Mutating a minibinder against YdhG-like domain-containing protein

The target is YdhG-like domain-containing protein, with this sequence: MVTRKTEKPQRPAAANVRKPAANRAPSPIALPETMNGKASQAKAAVGDKPVFAYIASLPQPQRGIAERIDRLAADTLPGLERSVKWGMAYYGVGDGWCFSCGAFAGHVKLMFVNGTTLDPVPPVTPVAMGKATRGVELASLGDIDEDQVVAWMRQIAAKPGVGKRPARK

The starting minibinder is: MTEEEYIKRFENYLKNLKDELVEDYKNGEIPNARGIFKGFIKMVEDDYLFFISKETFKKIASKYLKELDEEIDEYDKEKQ

A model of the two together, with the target as the first chain:
């Protein structure tokens, strides 16, 4: 009887099951500067330079991810405005802040204000940002689906009244 | 780096966030500083629990939330 070779089918989900590196050994994941007690020095700082300083302050891998998101935003949205708020980069067109890019331990959260209106709806619901906020978590450059991110940026920026509140009057 | 050093970093993070949210509330830029503050505490919990016990995390978070509530209440009374 010829012995058949044993199977070598490996479920492609092994990477998800194999999160053992994060579980097995402490990863010396550097906390972003906002979590090291320095972040609020730039609070309510509207402008490109505050956001560039915020991004430059980030450890890797968050810095490379945030740089790529910033590049995509600038290339996609004419008239893009930037600010640093609550320890994160905020982006808007016209009168509103439409999305944010915030660094956390080992990843970046890209969060869309009114993200429930996007097609497709981004899968992550960050608790802090309200019931309509949706986003993605990005742990590497490879996690960035650039075509999808650009499509989301265009959609959120095309909606009237997203973001800033009108002046009281 | 020690747990005590991470405790100081977390305290500074929450103090800075609280101060910014209180200022934004006073300027009319946000309607609910408390809700945003609690949301950020939740978003960063896993990051800090790697370094700080959950009991200590909750104590510090409660302390700064109370400070935020007191500052908002004081401002709201002054606006009458």
């Amino acid at each position: 009887m010829v012995t058949r070779k044993t199977e070598k089918p490996q479920r492609p989900a092994a990477a998800n099951v194999r999160k053992p590196a994060a579980n097995r050994a402490p990863s010396p994941i550097a906390l972003p500067e906002t979590m090291n007690g320095k972040a609020s020095q730039a609070k309510a700082a509207v402008g490109d330079k505050p956001v560039f300083a915020y991004i430059a302050s980030l450890p890797q891998p968050q810095r490379g991810i945030a740089e790529r998101i910033d590049r995509l935003a600038a290339d996609t949205l004419p008239g893009l405005e930037r600010s640093v708020k609550w320890g994160m980069a905020y982006y808007g067109v016209g009168d509103g802040w439409c999305f944010s890019c915030g660094a956390f331990a080992g990843h970046v959260k890209l969060m869309f204000v009114n993200g429930t209106t996007l097609d497709p709806v981004p899968p992550v619901t960050p608790v802090a940002m309200g019931k309509a906020t949706r986003g993605v978590e990005l742990a590497s450059l490879g996690d960035i689906d650039e075509d999808q991110v650009v499509a989301w940026m265009r959609q959120i920026a095309a909606k009237p009244g997203v973001g800033k509140r009108p002046a009281r009057k | 780096m020690t747990e005590e050093e991470y405790i100081k970093r977390f305290e500074n993070y929450l103090k800075n966030l609280k101060d910014e949210l209180v200022e934004d509330y006073k300027n009319g830029e946000i309607p609910n500083a408390r809700g945003i503050f609690k949301g950020f505490i939740k978003m960063v919990e896993d990051d800090y629990l790697f370094f700080i016990s959950k009991e200590t995390f909750k104590k510090i978070a409660s302390k700064y939330l109370k400070e935020l509530d007191e500052e908002i209440d004081e401002y709201d009374k002054e606006k009458q």

All structures and effects here are computed, with each outcome based on how a predicted interface is rated and none on a measurement.

Mutant 1. Binding to the target under R9L+L17A+D19Q is predicted to be severely impaired. In the starting design, the binder's first helix hydrogen-bonds to target N36 through R9 and leans on target W86 through L17, while D19 has no consistent partner. The model cannot place the mutant reliably, so there are no new contacts to compare. Shrinking leucine to alanine could leave a gap beside the large tryptophan ring, though the three mutations cannot be judged separately. The starting design remains the template.

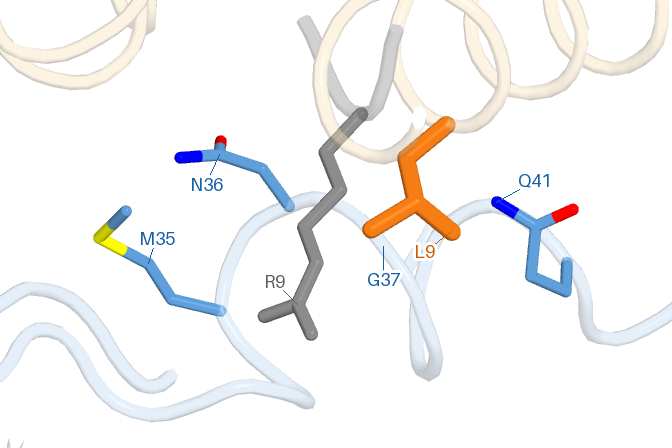
R9L near target M35, N36, G37 and Q41, with the old side chain in gray, the new one in orange and target residues in blue. Throughout, dashed lines are the polar contacts of just the one model drawn; the discussion ignores those that don't recur across predictions.

Mutant 2. Our model suggests that D19E+F40I greatly hinders recognition of the target, and it finds no dependable binding arrangement. Binder D19 lies outside the interface, whereas F40, on the second helix, sits against target W86, M88, A128 and M129. That makes F40I the likelier cause. Isoleucine is still hydrophobic, but it is shorter and lacks the flat ring that fits well between a tryptophan and methionines. The template is unchanged.

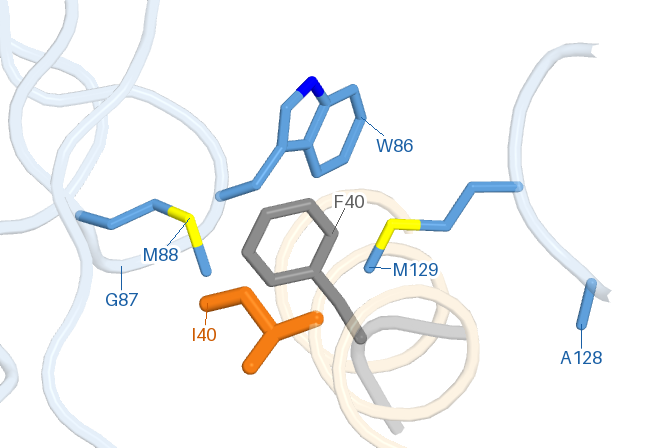
F40I beside target W86, G87, M88, A128 and M129.

Mutant 3. The R9A+N12D variant shows better predicted binding. On the binder's first helix, A9 still touches target N36 but gives up the arginine's hydrogen bond, and D12 loses the contact that asparagine made with target G37. Elsewhere, binder D47 picks up target L31. These contacts do not really explain the gain. One possibility is that a more negative binder suits this lysine-rich target. The R9 hydrogen bond appears dispensable in any case, and this mutant becomes the template.

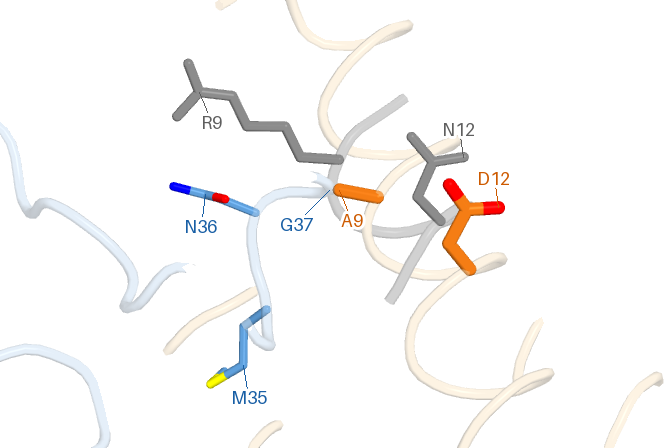
R9A+N12D next to target M35, N36 and G37.

Mutant 4. Binding to the target under Y13H+Y48W is expected to be much weaker. In the template, both binder tyrosines rest on target M35, and Y48 also touches target L31 and hydrogen-bonds to the M35 backbone. The smaller H13 only grazes target T34, M35 and G37. W48 stays against M35 but loses both L31 and the hydrogen bond, presumably because tryptophan has no hydroxyl to offer. Either mutation could be responsible, and neither is kept.

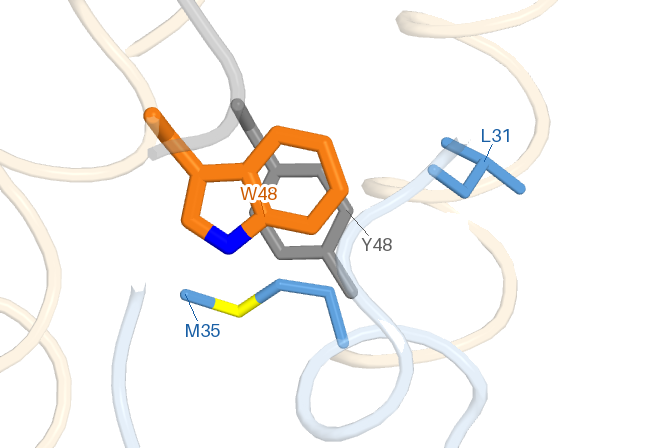
Y48W with target L31 and M35.

Mutant 5. Our model suggests that M43L+V44Y+E70K enhances recognition of the target. On the binder's second helix, L43 retains the methionine's contacts with target F104 and K109 and exchanges A128 for M111 and M129. Y44 keeps the valine's contact with target F104, leaves M35 and reaches A39 and M88. Position 70, on the third helix, is clear of the target before and after.

The binder also settles differently. Its Y13 moves from target M35 to A39 and hydrogen-bonds to the W86 backbone, and its M1 meets target K38. Binder Y6 and A9 release target L31 and N36, respectively. A reasonable inference is that leucine and the larger tyrosine together fill the hydrophobic surface around target F104 more fully, but no mutation is tested alone. All three go into the new template.

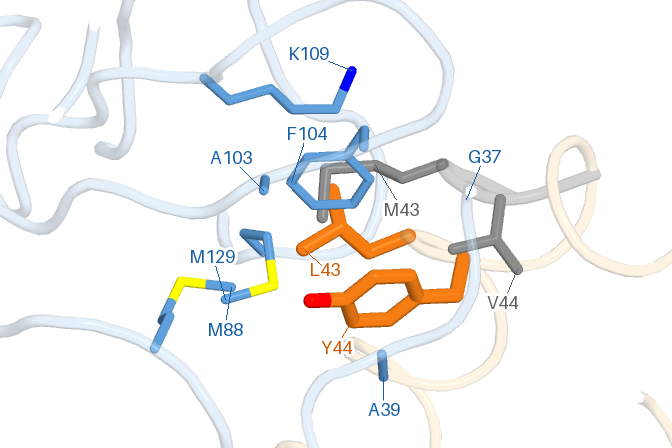
M43L+V44Y among target A39, M88, F104, K109 and M129.

Mutant 6. The E3K+F40L+Y48W variant shows far poorer predicted binding. Binder position 3 is uninvolved with either side chain. L40 holds on to target W86 and M129 but falls short of M88. Y48, which in this template lies against target K38 and hydrogen-bonds to the A39 backbone, loses both interactions as tryptophan and touches M35 instead. The binder moves, its Y44 meets target M35, and its Y13 no longer bonds to the target W86 backbone. Both the missing ring at 40 and the missing hydroxyl at 48 could contribute. The template stays.

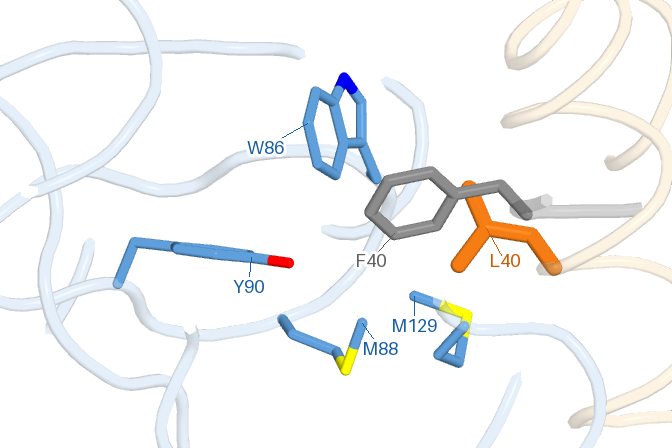
F40L alongside target W86, M88, Y90 and M129.

Mutant 7. Binding to the target under T2Y+Y13H+L43F is predicted to be impaired. Near the binder's N-terminus, T2 only brushed target P28, and Y2 now rests on L31. H13 keeps target A39 and adds S40, with its backbone hydrogen bond switching from W86 to S40. F43 still touches target F104 and K109 but trades M111 and M129 for P126. As the binder repositions, its Y44 also loses target A39. A rigid ring at 43 may fit between the methionines less well than leucine does, although H13 could equally be the problem. None of this is carried forward.

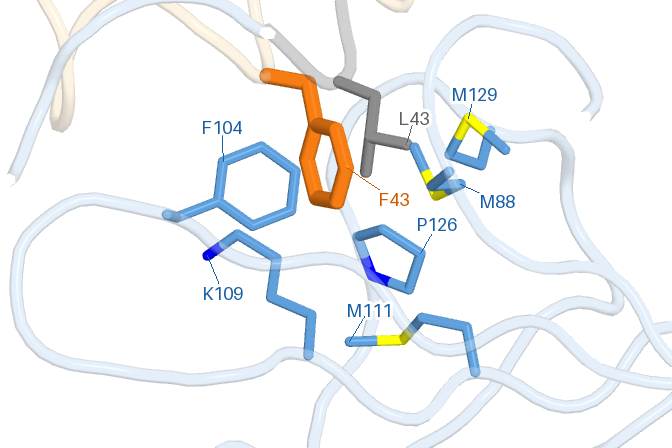
L43F facing target F104, K109, M111, P126 and M129.

Mutant 8. Our model suggests that Y48W+K63E+K66D strongly hinders recognition of the target. Binder positions 63 and 66 are on the third helix and make no lasting contact in either form. W48 again goes to target M35, abandoning K38 and the A39 backbone. In the altered arrangement, binder Y13 loses both target A39 and its bond to W86. As the only mutation at the interface, Y48W is the main suspect, though the charge reversals could act indirectly. The template is retained.

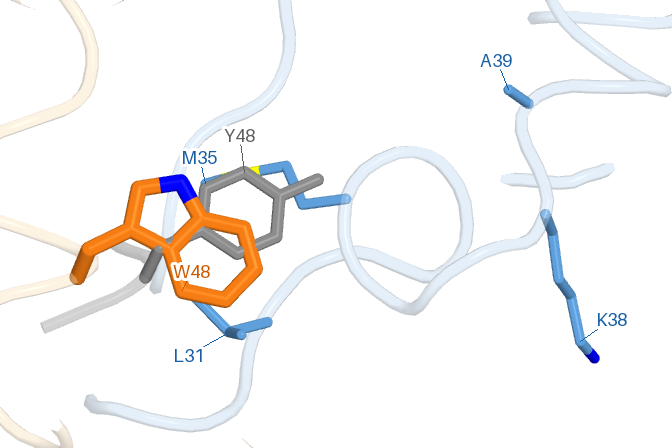
Y48W near target L31, M35, K38 and A39.

Mutant 9. The D12H+D47Q variant shows much poorer computed binding. Binder D12 only skimmed target Q41, while H12 lies against G37. On the second helix, Q47 preserves the aspartate's contacts with target F104 and A105, including the hydrogen bond to the A105 backbone, but loses G37. The binder slides, so its Y6 gains target L31, its Y44 leaves target M88 and its E29 leaves target K164. These modest changes hardly account for so large a drop. Both mutations remove a negative charge, which may matter on this basic target. Both aspartates stay in the template.

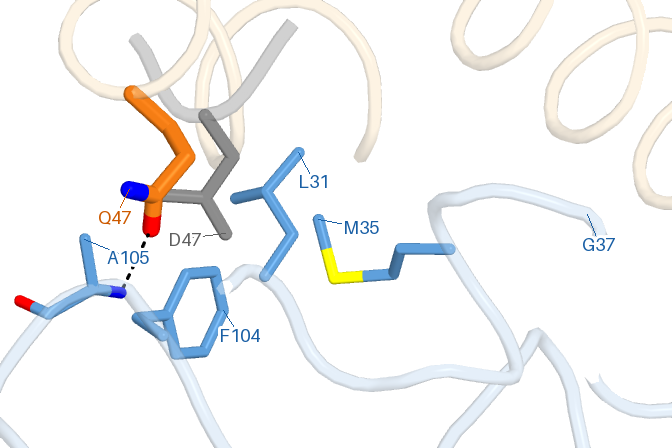
D47Q with target L31, M35, G37, F104 and A105.

Mutant 10. Binding to the target under Y48W+S62K+Q80S is modelled as weaker. Binder positions 62 and 80, in the third helix and at the C-terminus, stay out of the interface. W48 once more swaps target K38 and the A39 backbone bond for M35. The binder readjusts: its F50 gains target A105, but its I36 and the Y13 hydrogen bond both come off target W86. Seeing the same swap with different companion mutations strengthens the inference that Y48 helps hold the binder in position. The template does not change.

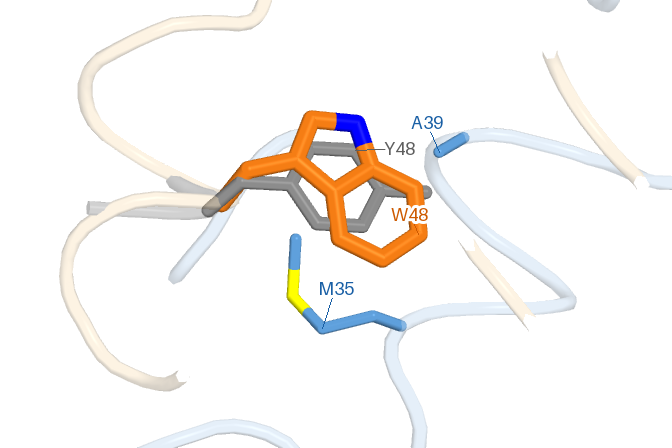
Y48W by target M35 and A39, with the old binder superimposed on the new pose.

Mutant 11. Our model suggests that E29S+L43A severely hinders recognition of the target, leaving the binder's position uncertain. In the template, binder E29 lies in a loop against target K164, and L43 contacts target F104, K109, M111 and M129. Alanine would probably leave much of that hydrophobic site empty, and serine would remove an acid next to a lysine. Their shares of the loss are unknown, and both are discarded.

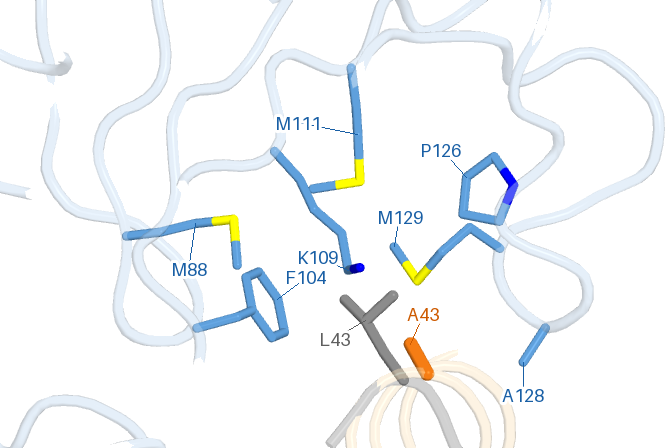
L43A near target F104, K109, M111 and M129, with the mutant overlaid on the template's pose.

Mutant 12. The L17P+E29S+I36V variant shows far poorer predicted binding, and no trustworthy complex emerges. Binder L17 and I36 approach target W86 from the first and second helices. Proline is likely to disrupt the first helix, valine offers the tryptophan less surface, and E29S again takes away the charge beside target K164. Any of these could matter, so the template stands with no single culprit identified.

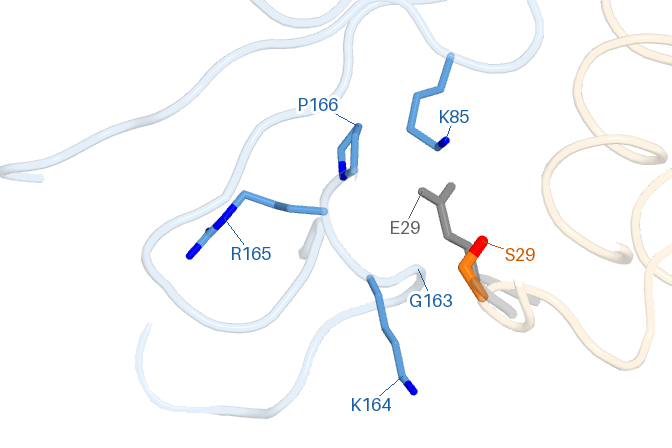
E29S beside target K85, G163, K164 and R165, with the mutant overlaid on the template's pose.

Mutant 13. Binding to the target under Y13F+E29K+I36V is expected to be greatly impaired, with no clear docking position. In the template, binder Y13 touches target A39 and hydrogen-bonds to the W86 backbone. Phenylalanine keeps the ring but lacks the hydroxyl that presumably makes this bond. Meanwhile, E29K would put a positive charge next to target K164, and I36V trims a side chain that contacts target W86. The effects cannot be separated, and the template is kept.

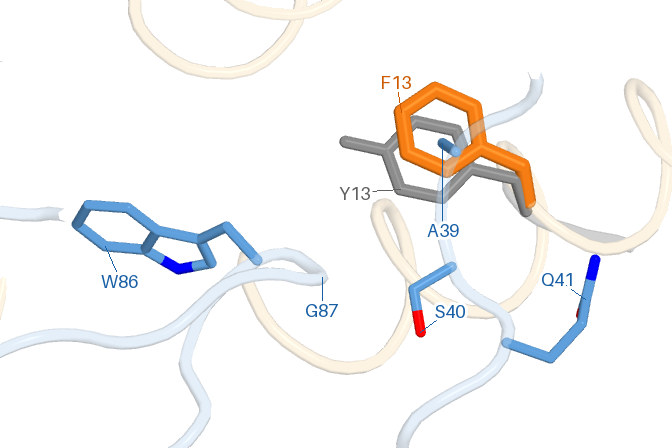
Y13F near target A39, S40, Q41, W86 and G87, with the mutant overlaid on the template's pose.

Mutant 14. Our model suggests that F40I+Y48W+I52V sharply hinders recognition of the target, and the resulting complex is too uncertain to interpret. Binder I52 is a loop residue with no regular target partner. The other two mutations remove the ring that spans target W86, M88 and M129 and the tyrosine that bonds to the target A39 backbone. Both have appeared in earlier losses, making them the more plausible causes. The template again stays.

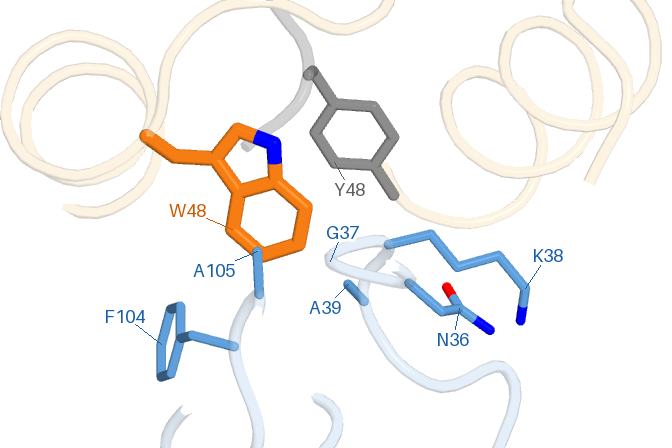
Y48W near target G37, K38, A39, F104 and A105, with the mutant overlaid on the template's pose.

Mutant 15. The A9E+E20V+L43D variant shows much poorer predicted binding and has no well-defined place on the target. In the template, binder A9 is close to target K38 and bonds to Q41 through its own backbone, so glutamate might crowd that spot. Binder E20 contacts target A44, K85 and W86 and hydrogen-bonds to the W86 backbone, which a valine side chain cannot do. L43D would push a charge into the largely hydrophobic site by target F104, M111 and M129. Each is a credible cause, and none is adopted.

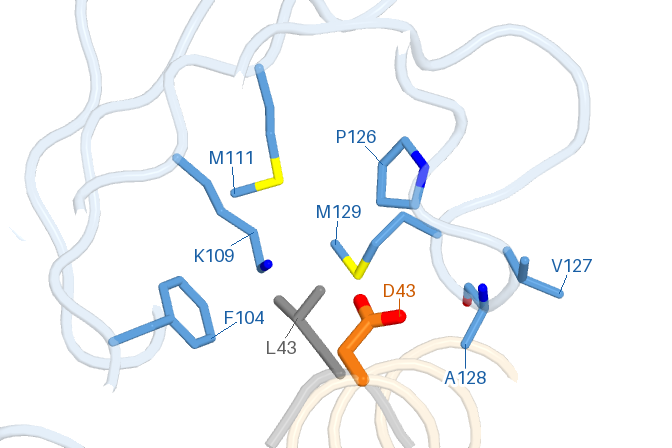
L43D near target F104, K109, M111 and M129, with the mutant overlaid on the template's pose.

The best design overall is mutant 5, which carries R9A+N12D+M43L+V44Y+E70K relative to the start. It has a confidently modelled interface and is predicted to bind far better than the starting design.

Its sequence is: MTEEEYIKAFEDYLKNLKDELVEDYKNGEIPNARGIFKGFIKLYEDDYLFFISKETFKKIASKYLKELDKEIDEYDKEKQ

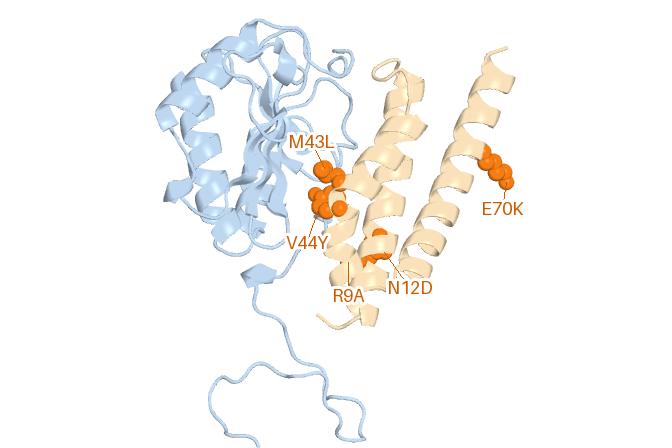
The final complex, with the target in pale blue, the binder in pale orange and side chains that differ from the start as orange spheres.

The predictions favor a binder that surrounds target W86 with full-sized hydrophobic side chains, here L17, L21, I30, I36 and F40. Polar groups complete that site: binder Y13 and E20 bond to the W86 backbone, and D24 bonds to W86 and forms a salt bridge with target K85. On the neighboring surface of target M88, F104, M111 and M129, the preferred binder combination is phenylalanine at 40, leucine at 43 and tyrosine at 44. Binder Y48 and D47 bond to the backbones of target A39 and A105, while F50 and F51 cover target L31. The best design also has a small residue at 9 and acids at 12 and 29.

Since mutations always come in groups, the cautions are inferences too. The predictions argue most consistently against tryptophan at binder position 48, followed by aliphatic replacements for F40 and replacing Y13. They also disfavor tiny, charged or aromatic residues at 43, shortening L17 or I36, putting proline in the first helix, and removing the acids at 12, 20, 29 and 47.